A binder at this site on the DUF4908 domain-containing protein from Brevundimonas had to cover a chemically mixed surface. A helix rich in methionine and leucine, but dotted with polar side chains, lay beside a stretch of strand and loop that offered both nonpolar packing and backbone hydrogen-bonding groups. All structures and effects on binding described here were computed, and none was measured.

Target sequence: MLAPTPSLAQRGANAQAEDSRSLRERFASQSLPQTARYQASNGTSFVLDRSGSRPLMRFDNSSEVWSLRPVPAPAGDVLYRNDAGDLVLRVTRNGGLTLFTPQSPGGIPVSVAGSADRLSPPPMSVMQLTSFLMAQSHALLRALGRPVLIDAPEITPGNEAVYADAAATAVEAVQRMTRSRNLRPEAMRLRQIIIREGSRPDVSFNGAVLLITVVPSRGVEGRPSSARIVRAFSMRP

Starting design, a 73-residue minibinder: MEDPDDEEIIEIAAKIFRRMLRLVKRLSKQNGNEKNFKTIIEQIKPLFKAFLKPAGGDDDDVEEIFDLIIFEV

Predicted complex (target, then binder):
């Protein structure tokens, strides 16, 4: 004798649950670990941390953590894009992972190379933030030939690590620009960085002042990436 | 774009130091600890000196500027 047929309401609830699971499966590869280190044959390596609400990624040669947005793609693939819209990773249905960089724009396969800890920022004291901001300003003196004030005039207590992260991301972006023939002239215009809190992550450059808006409650997702910061230097005011 | 002269570098460095001291003072008020403020000042002093070395500031000049800013803040 067959099992009882589910009621119409039961069938509706089951279909809705299946739709939710299918959607999540499209956005998250089921064969990838939650957090791991990956390596490409060209020596590039990074941590991918999928344990939180957004995939986070950090290259081993950088302090910047990237927040990635999953986007469904054909054949059950998922694209991971940064906050500037660049394609960063492609995940296949069966767990294959392809990395896209300016040096490998057609993509390069990567494989798991080890375990890794979650990418979460440690807490930071006022003393640590102050020393860090001065060190970052001094790094800009070395890169640009002039000191640059990094200011946080409206910081809310408790957000010190978020401001440090934004400052570090901006300084890394500027340092990278100074090593590029095309971007160096724009970087040399920088006179001041201001970091503030707001309702939406944002970055703008008026020809002298780089203004960075962070959303501390959103963590890395609330801080503009170095890609957006570089783009801001090229935009007309 | 012109490179800054020594005087401009000193002015920018002093501005940076003043802003950092005001940041520390404001945030330390919420914790209520003046000892933390004095500790932070001693940790910042070497960084301030490092800013001024490219501009040719000697240790006496650096200490004088440092003391004036501390007094203002």
């Amino acid at each position: 004798m067959l099992a009882p047929t589910p009621s119409l309401a039961q069938r509706g609830a089951n279909a809705q649950a299946e739709d939710s699971r299918s959607l999540r499966e499209r956005f998250a590869s089921q064969s990838l670990p939650q957090t791991a280190r990956y390596q490409a044959s060209n020596g590039t390596s990074f941590v991918l941390d999928r344990s939180g609400s957004r995939p986070l990624m950090r290259f081993d040669n950088s302090s910047e953590v990237w927040s990635l947005r999953p986007v469904p793609a054909p054949a059950g693939d998922v694209l991971y894009r940064n906050d500037a819209g660049d394609l960063v990773l492609r995940v296949t249905r069966n767990g294959g992972l392809t990395l896209f960089t300016p040096q490998s724009p057609g993509g390069i396969p990567v494989s798991v190379a080890g375990s890794a800890d979650r990418l979460s920022p440690p807490p930071m004291s006022v003393m640590q933030l102050t020393s860090f901001l001065m060190a970052q300003s001094h790094a800009l003196l070395r890169a640009l030939g002039r000191p640059v004030l990094i200011d946080a005039p409206e910081i809310t207590p408790g957000n010190e690590a978020v401001y440090a992260d934004a400052a570090a991301t901006a300084v890394e972006a500027v340092q990278r620009m100074t090593r590029s023939r095309n971007l160096r002239p724009e970087a040399m215009r920088l006179r001041q960085i201001i970091i503030r809190e707001g309702s939406r992550p944002d970055v703008s450059f008026n020809g002298a002042v780089l203004l960075i808006t962070v959303v501390p409650s959103r963590g890395v997702e609330g801080r503009p990436s170095s890609a957006r910061i570089v783009r801001a230097f090229s935009m007309r005011p | 774009m012109e490179d800054p002269d020594d005087e401009e570098i000193i002015e920018i460095a002093a501005k940076i130091f003043r802003r950092m001291l005001r940041l520390v003072k404001r945030l330390s008020k919420q914790n209520g600890n003046e000892k933390n403020f004095k500790t932070i000042i001693e940790q910042i002093k070497p960084l301030f000196k490092a800013f001024l070395k490219p501009a040719g500031g000697d240790d006496d000049d650096v200490e004088e500027i440092f003391d004036l800013i501390i007094f203002e803040v």

Every residue named below with a number under 74 belongs to the binder, and the rest belong to the target. In the starting model, the binder's first helix ran along the target's Pro147, Leu149 and Ile155, while its second lay against the target helix from Met127 to His138.

Round 1 combined F51Y and P54D, upon which the complex was predicted to form more readily than with the starting design. Both swaps lay in the second helix. Tyr51 kept the phenylalanine's contacts with the target's Met134, Ser137 and His138, and traded Pro147 for Leu141. Pro54 had only grazed Leu141, whereas Asp54 hydrogen-bonded to His138 and formed a salt bridge with Arg142. An acid plausibly suited this basic patch, although the two swaps shared the credit. This design became the current lead.

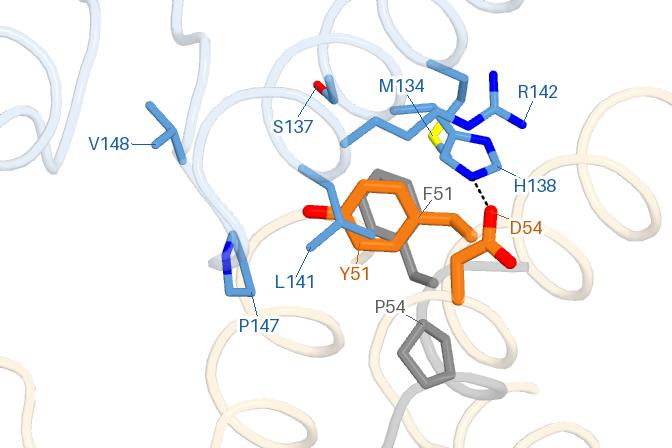
F51Y and P54D near the target's Met134, Ser137, His138, Leu141 and Arg142, with old side chains gray, new ones orange and target residues blue. Only one of the repeated predictions is pictured each time, with dashes for its possible hydrogen bonds; a bond that most other predictions lack is treated as absent in the text.

In round 2, predicted binding strength for the I40Q and A55W variant was far lower than for the current lead. In the second helix, Ile40 had packed against the target's Val126, Met127 and Thr130, but the polar glutamine kept only Met127. Trp55 touched Leu141 just as alanine had, so its bulk found no new partner. Either swap could have been responsible, and both were dropped.

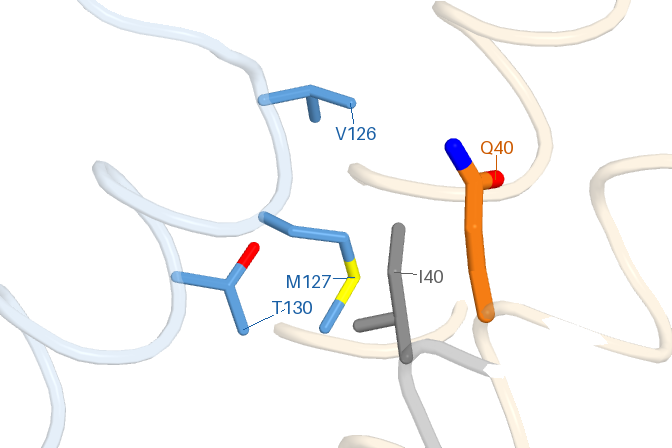
I40Q beside the target's Val126, Met127 and Thr130.

Round 3 introduced D5E and L47V, which undermined the modelled interaction. Glu5, in the binder's opening loop, only brushed the target's Arg146 and Arg191, where aspartate had made no lasting contact. In the second helix, Val47 kept Met134 but lost the leucine's contact with Ser131. Shorter reach, and valine's poorer fit to a helix, were plausible causes. Neither swap was kept.

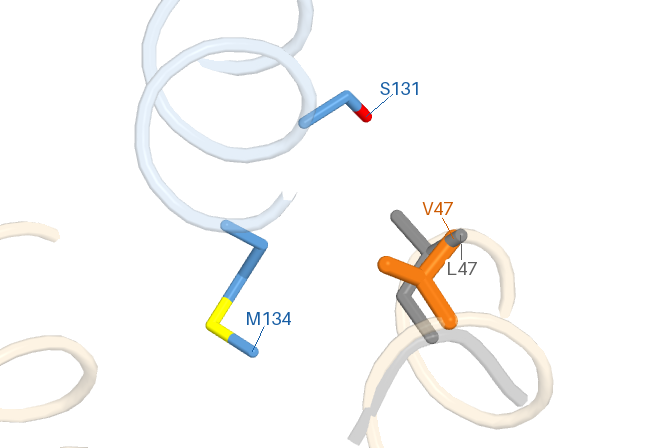
L47V beside the target's Ser131 and Met134.

Upon M20R and D54E in round 4, the complex was expected to form about as readily as before. Met20, in the first helix, had rested on the target's Thr130, Leu133 and Met134. Arginine gave up Met134 but hydrogen-bonded to the backbone of Ile150, perhaps an even trade. Glu54 preserved the aspartate's hydrogen bond to His138 and salt bridge with Arg142. The current lead stayed unchanged.

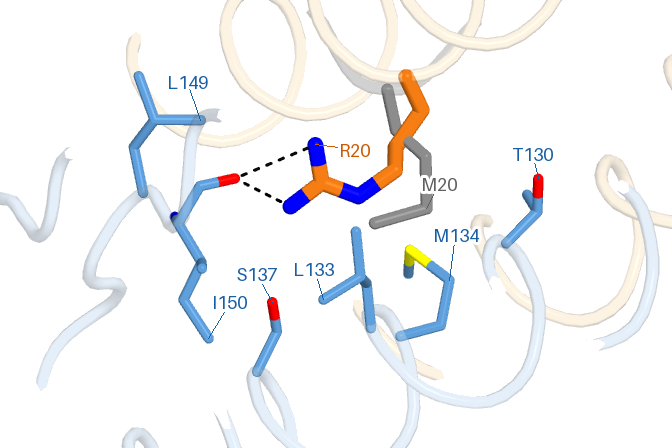
M20R among the target's Thr130, Leu133, Met134 and Ile150.

Round 5 paired T39S with D54G, and computed binding strength fell far below that of the current lead. No reliable bound structure emerged, so only the old contacts could be read. Thr39 had touched the target's Met127, and Asp54 had engaged His138 and Arg142. Glycine removed that carboxylate and may also have loosened the second helix. The pair was discarded.

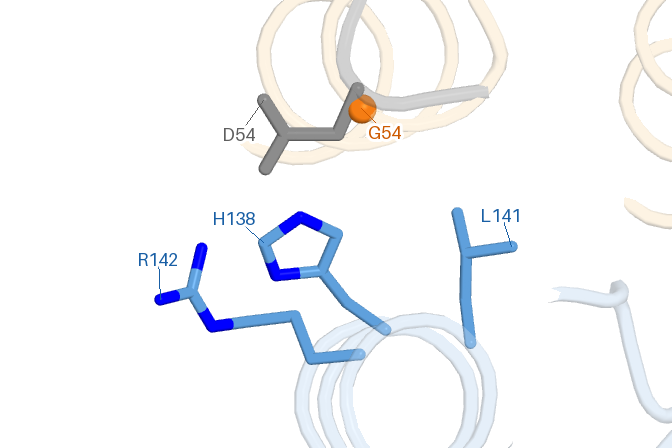
D54G with the target's His138, Leu141 and Arg142.

With V24A and L27H in round 6, the predicted interaction was undermined. In the first helix, Ala24 only skimmed the target's Thr130, on which valine had packed. His27 kept the leucine's contact with Val126 but exchanged Ile155 for Pro157. A polar ring may have been a poor match for these nonpolar neighbours, and the variant was set aside.

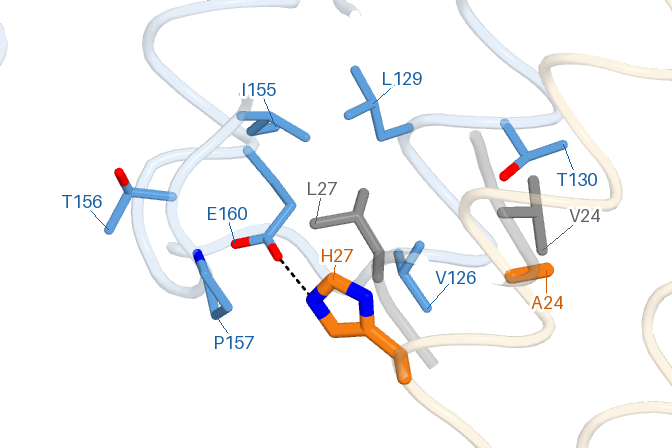
L27H and V24A near the target's Val126, Thr130, Ile155 and Pro157.

Upon F48I and D54H in round 7, the complex was predicted to form far less readily, and it could not be modelled with confidence. Phe48 had made only marginal contact with the target's Met134, though it may have supported the binder's own fold. Histidine at position 54 could not supply the negative charge that had paired with Arg142. Neither swap went forward.

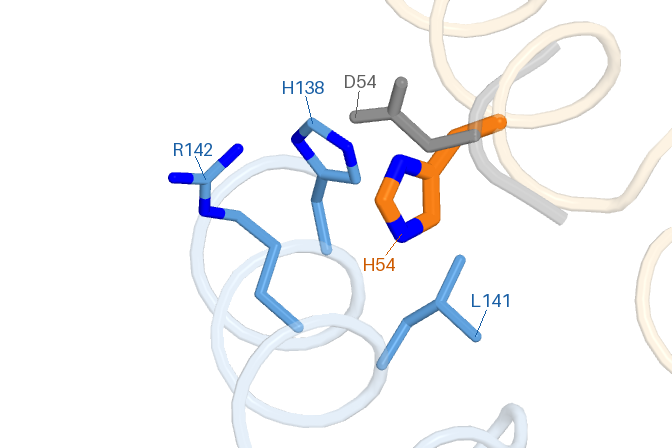
D54H with the target's His138, Leu141 and Arg142.

In round 8, the Q30F and I40G variant seemed, by prediction, to bind more weakly than the current lead. Phe30, in the first helix, packed against the target's Pro157 just as glutamine had. Gly40 lost Val126 and Thr130 and scarcely reached Met127. As with Gln40, the result suggested value in a nonpolar side chain there. Both swaps were dropped.

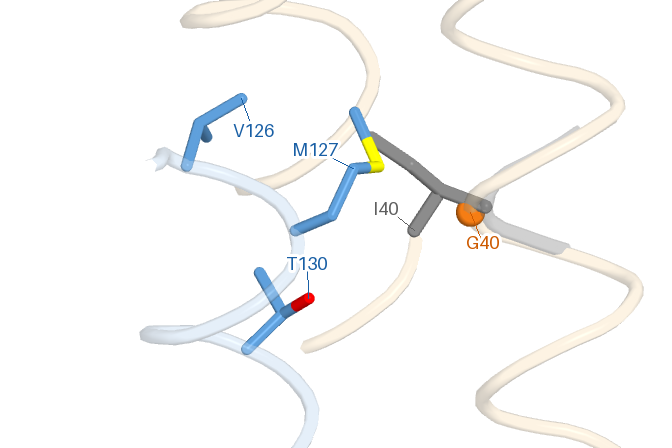
I40G beside the target's Val126, Met127 and Thr130.

Round 9 brought R26V and D54Y, which severely undermined the computed interaction and left no dependable placement for the binder. From the first helix, Arg26 had hydrogen-bonded to the target backbone at Ala152, Pro153 and Ile155, which a valine side chain cannot do. Tyr54 removed the acid facing Arg142. Either loss might have accounted for the result, and the current lead stood.

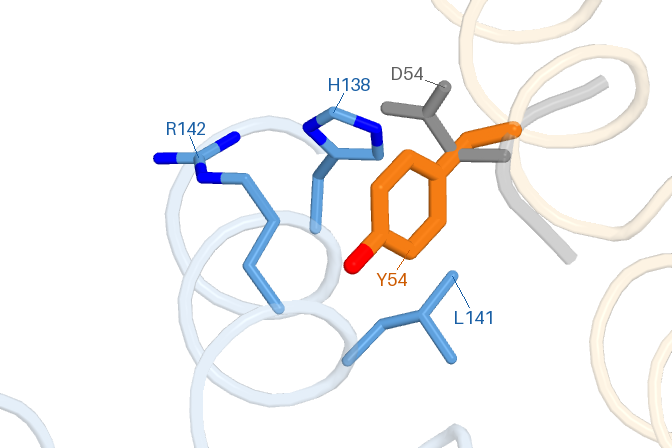
D54Y with the target's His138, Leu141 and Arg142.

Upon N31T and Y51A in round 10, the complex was expected to form much less readily, and its arrangement was uncertain. Asn31 had only skirted the target's Val126, Pro157 and Glu160. Tyr51 had covered Met134, Ser137, His138 and Leu141, so removing its ring was the likelier cause. The pair was not kept.

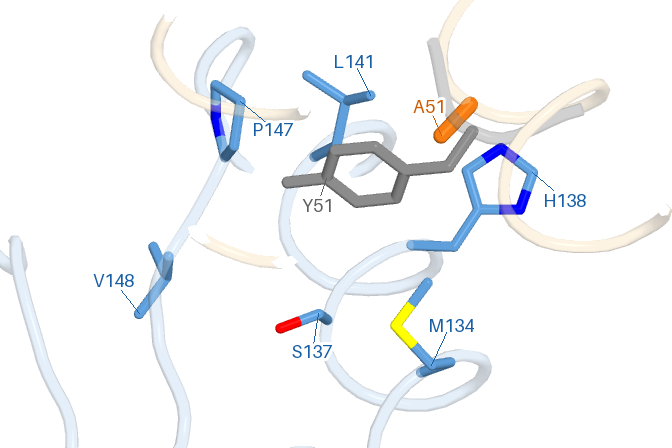
Y51A facing the target's Met134, Ser137, His138 and Leu141.

In round 11, predicted binding strength for the I16Q and L27F variant was higher than for the current lead. In the first helix, Ile16 had lain on the target's Pro147, Val148 and Leu149. Gln16 kept Leu149, reached Met134, and hydrogen-bonded to both Ser137 and the Ile150 backbone, linking the target's helix and strand. Phe27 retained Val126 and Ile155 while adding Thr156, Pro157 and Glu160. An amide that found partners and a broader nonpolar ring could each have helped. Both entered the current lead.

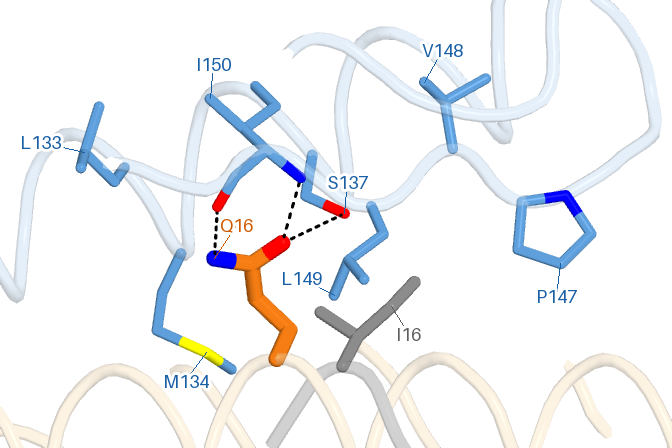
I16Q between the target's Met134, Ser137, Leu149 and Ile150.

Round 12 combined V24A with I44L, and the modelled interaction was reinforced. In the second helix, Ile44 had touched only the target's Thr130, whereas leucine, with its branch farther from the backbone, also reached Ser131 and Met134. Ala24 again gave up valine's packing on Thr130, making Leu44 the more plausible source of the gain. It also suggested that His27 had been the liability in round 6. Both swaps were carried forward.

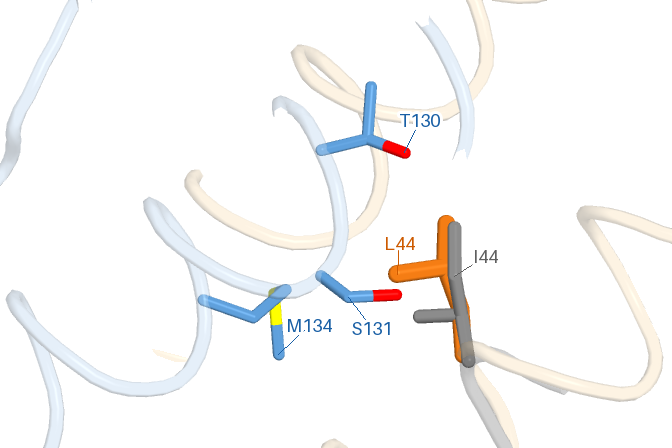
I44L against the target's Thr130, Ser131 and Met134.

Upon M20E and L47V in round 13, the complex was predicted to form less readily. Glu20 kept the target's Thr130 and Leu133 but lost Met134, without the compensating backbone hydrogen bond that arginine had made. Val47 touched Met134 and Ala135 but again lost Ser131. Both designs carrying that valine had fallen behind, so the glutamate could not be blamed alone. The current lead was retained.

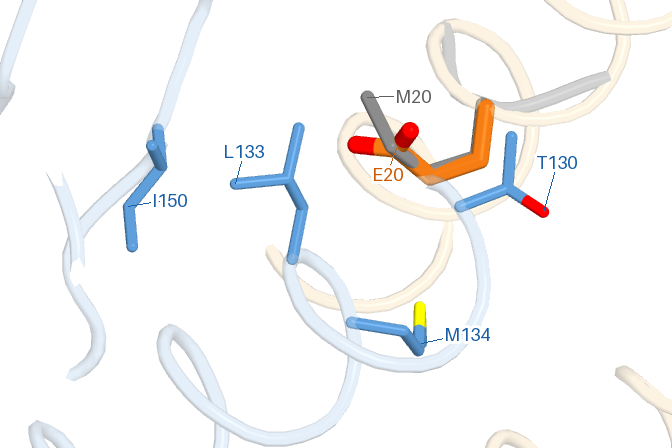
M20E among the target's Thr130, Leu133, Met134 and Ile150.

In round 14, computed binding strength for the M20K and Y51R variant was far below that of the current lead, with no trustworthy model of the complex. Lysine replaced the methionine resting on the target's Thr130, Leu133 and Met134. Tyr51 had by then been hydrogen-bonding to the side chain and backbone of Ser137 while packing on His138 and Leu141. Since a positive charge at position 20 had been tolerated in round 4, losing the ring seemed the likelier cause. Both swaps were discarded.

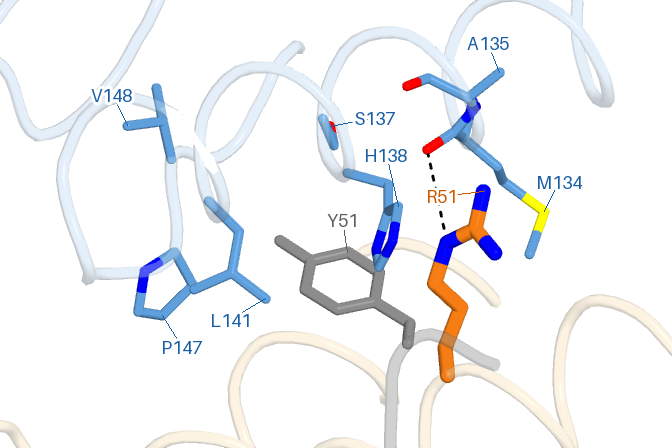
Y51R facing the target's Ser137, His138 and Leu141.

Round 15 introduced E8A and F27A, which undermined the predicted interaction. In the first helix, Ala8 lost only a glancing contact with the target's Pro147. Ala27 kept Val126 but gave up Ile155, Thr156, Pro157 and Glu160, and that lost coverage probably mattered more. Neither swap was adopted.

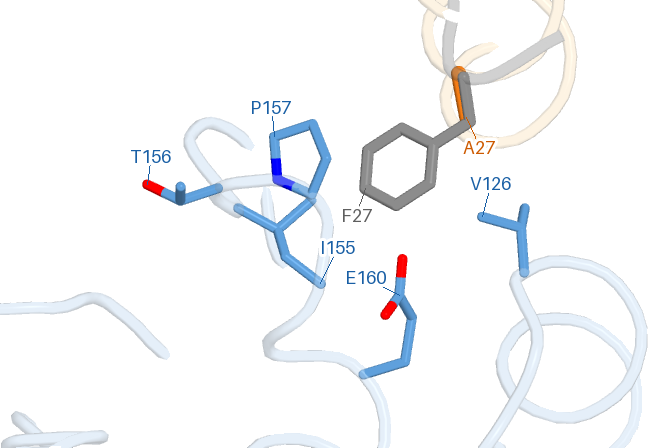
F27A beside the target's Val126, Ile155, Thr156, Pro157 and Glu160.

The best design was the one from round 12, carrying I16Q, V24A, L27F, I44L, F51Y and P54D. It was predicted to bind far better than the start, with a confidently modelled interface.

Final design: MEDPDDEEIIEIAAKQFRRMLRLAKRFSKQNGNEKNFKTIIEQLKPLFKAYLKDAGGDDDDVEEIFDLIIFEV

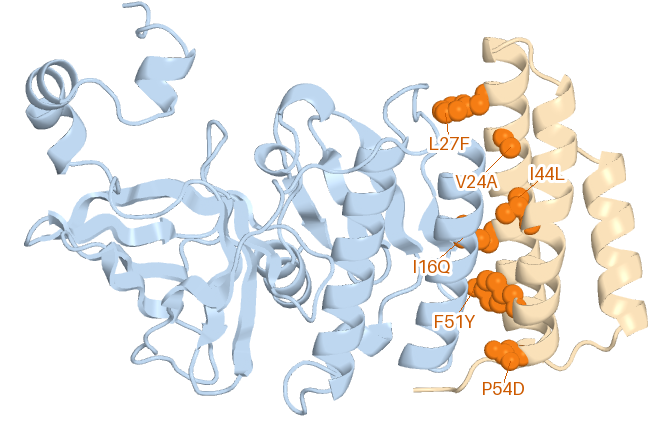
The whole final complex, with the target pale blue, the binder pale orange and side chains that differ from the start as orange spheres.

Every round changed two residues, so preferences at single positions remained inferences. Along the target helix, the predictions favored nonpolar side chains with enough reach: Ile40 on Met127, and Leu44 and Leu47 on Ser131 and Met134. Met20 covered Thr130, Leu133 and Met134, though arginine was tolerated in its place. Farther along, they favored an aromatic ring at binder position 51, with tyrosine able to hydrogen-bond to Ser137, and an acid at position 54 beside His138 and Arg142, although the final model kept only the His138 contact.

Toward the target's strand and loop, the predictions favored Gln16 bridging Ser137 and the Ile150 backbone, and a large nonpolar ring at position 27 spanning Val126 and Ile155 to Pro157. The binder's Arg19 and Arg26 held on to Asp151 and the Ile155 backbone, respectively, while alanine sufficed at position 24. They argued against histidine or alanine at binder position 27, glutamine or glycine at 40, and valine at 47, and most consistently against giving up the ring at 51 or the acid at 54.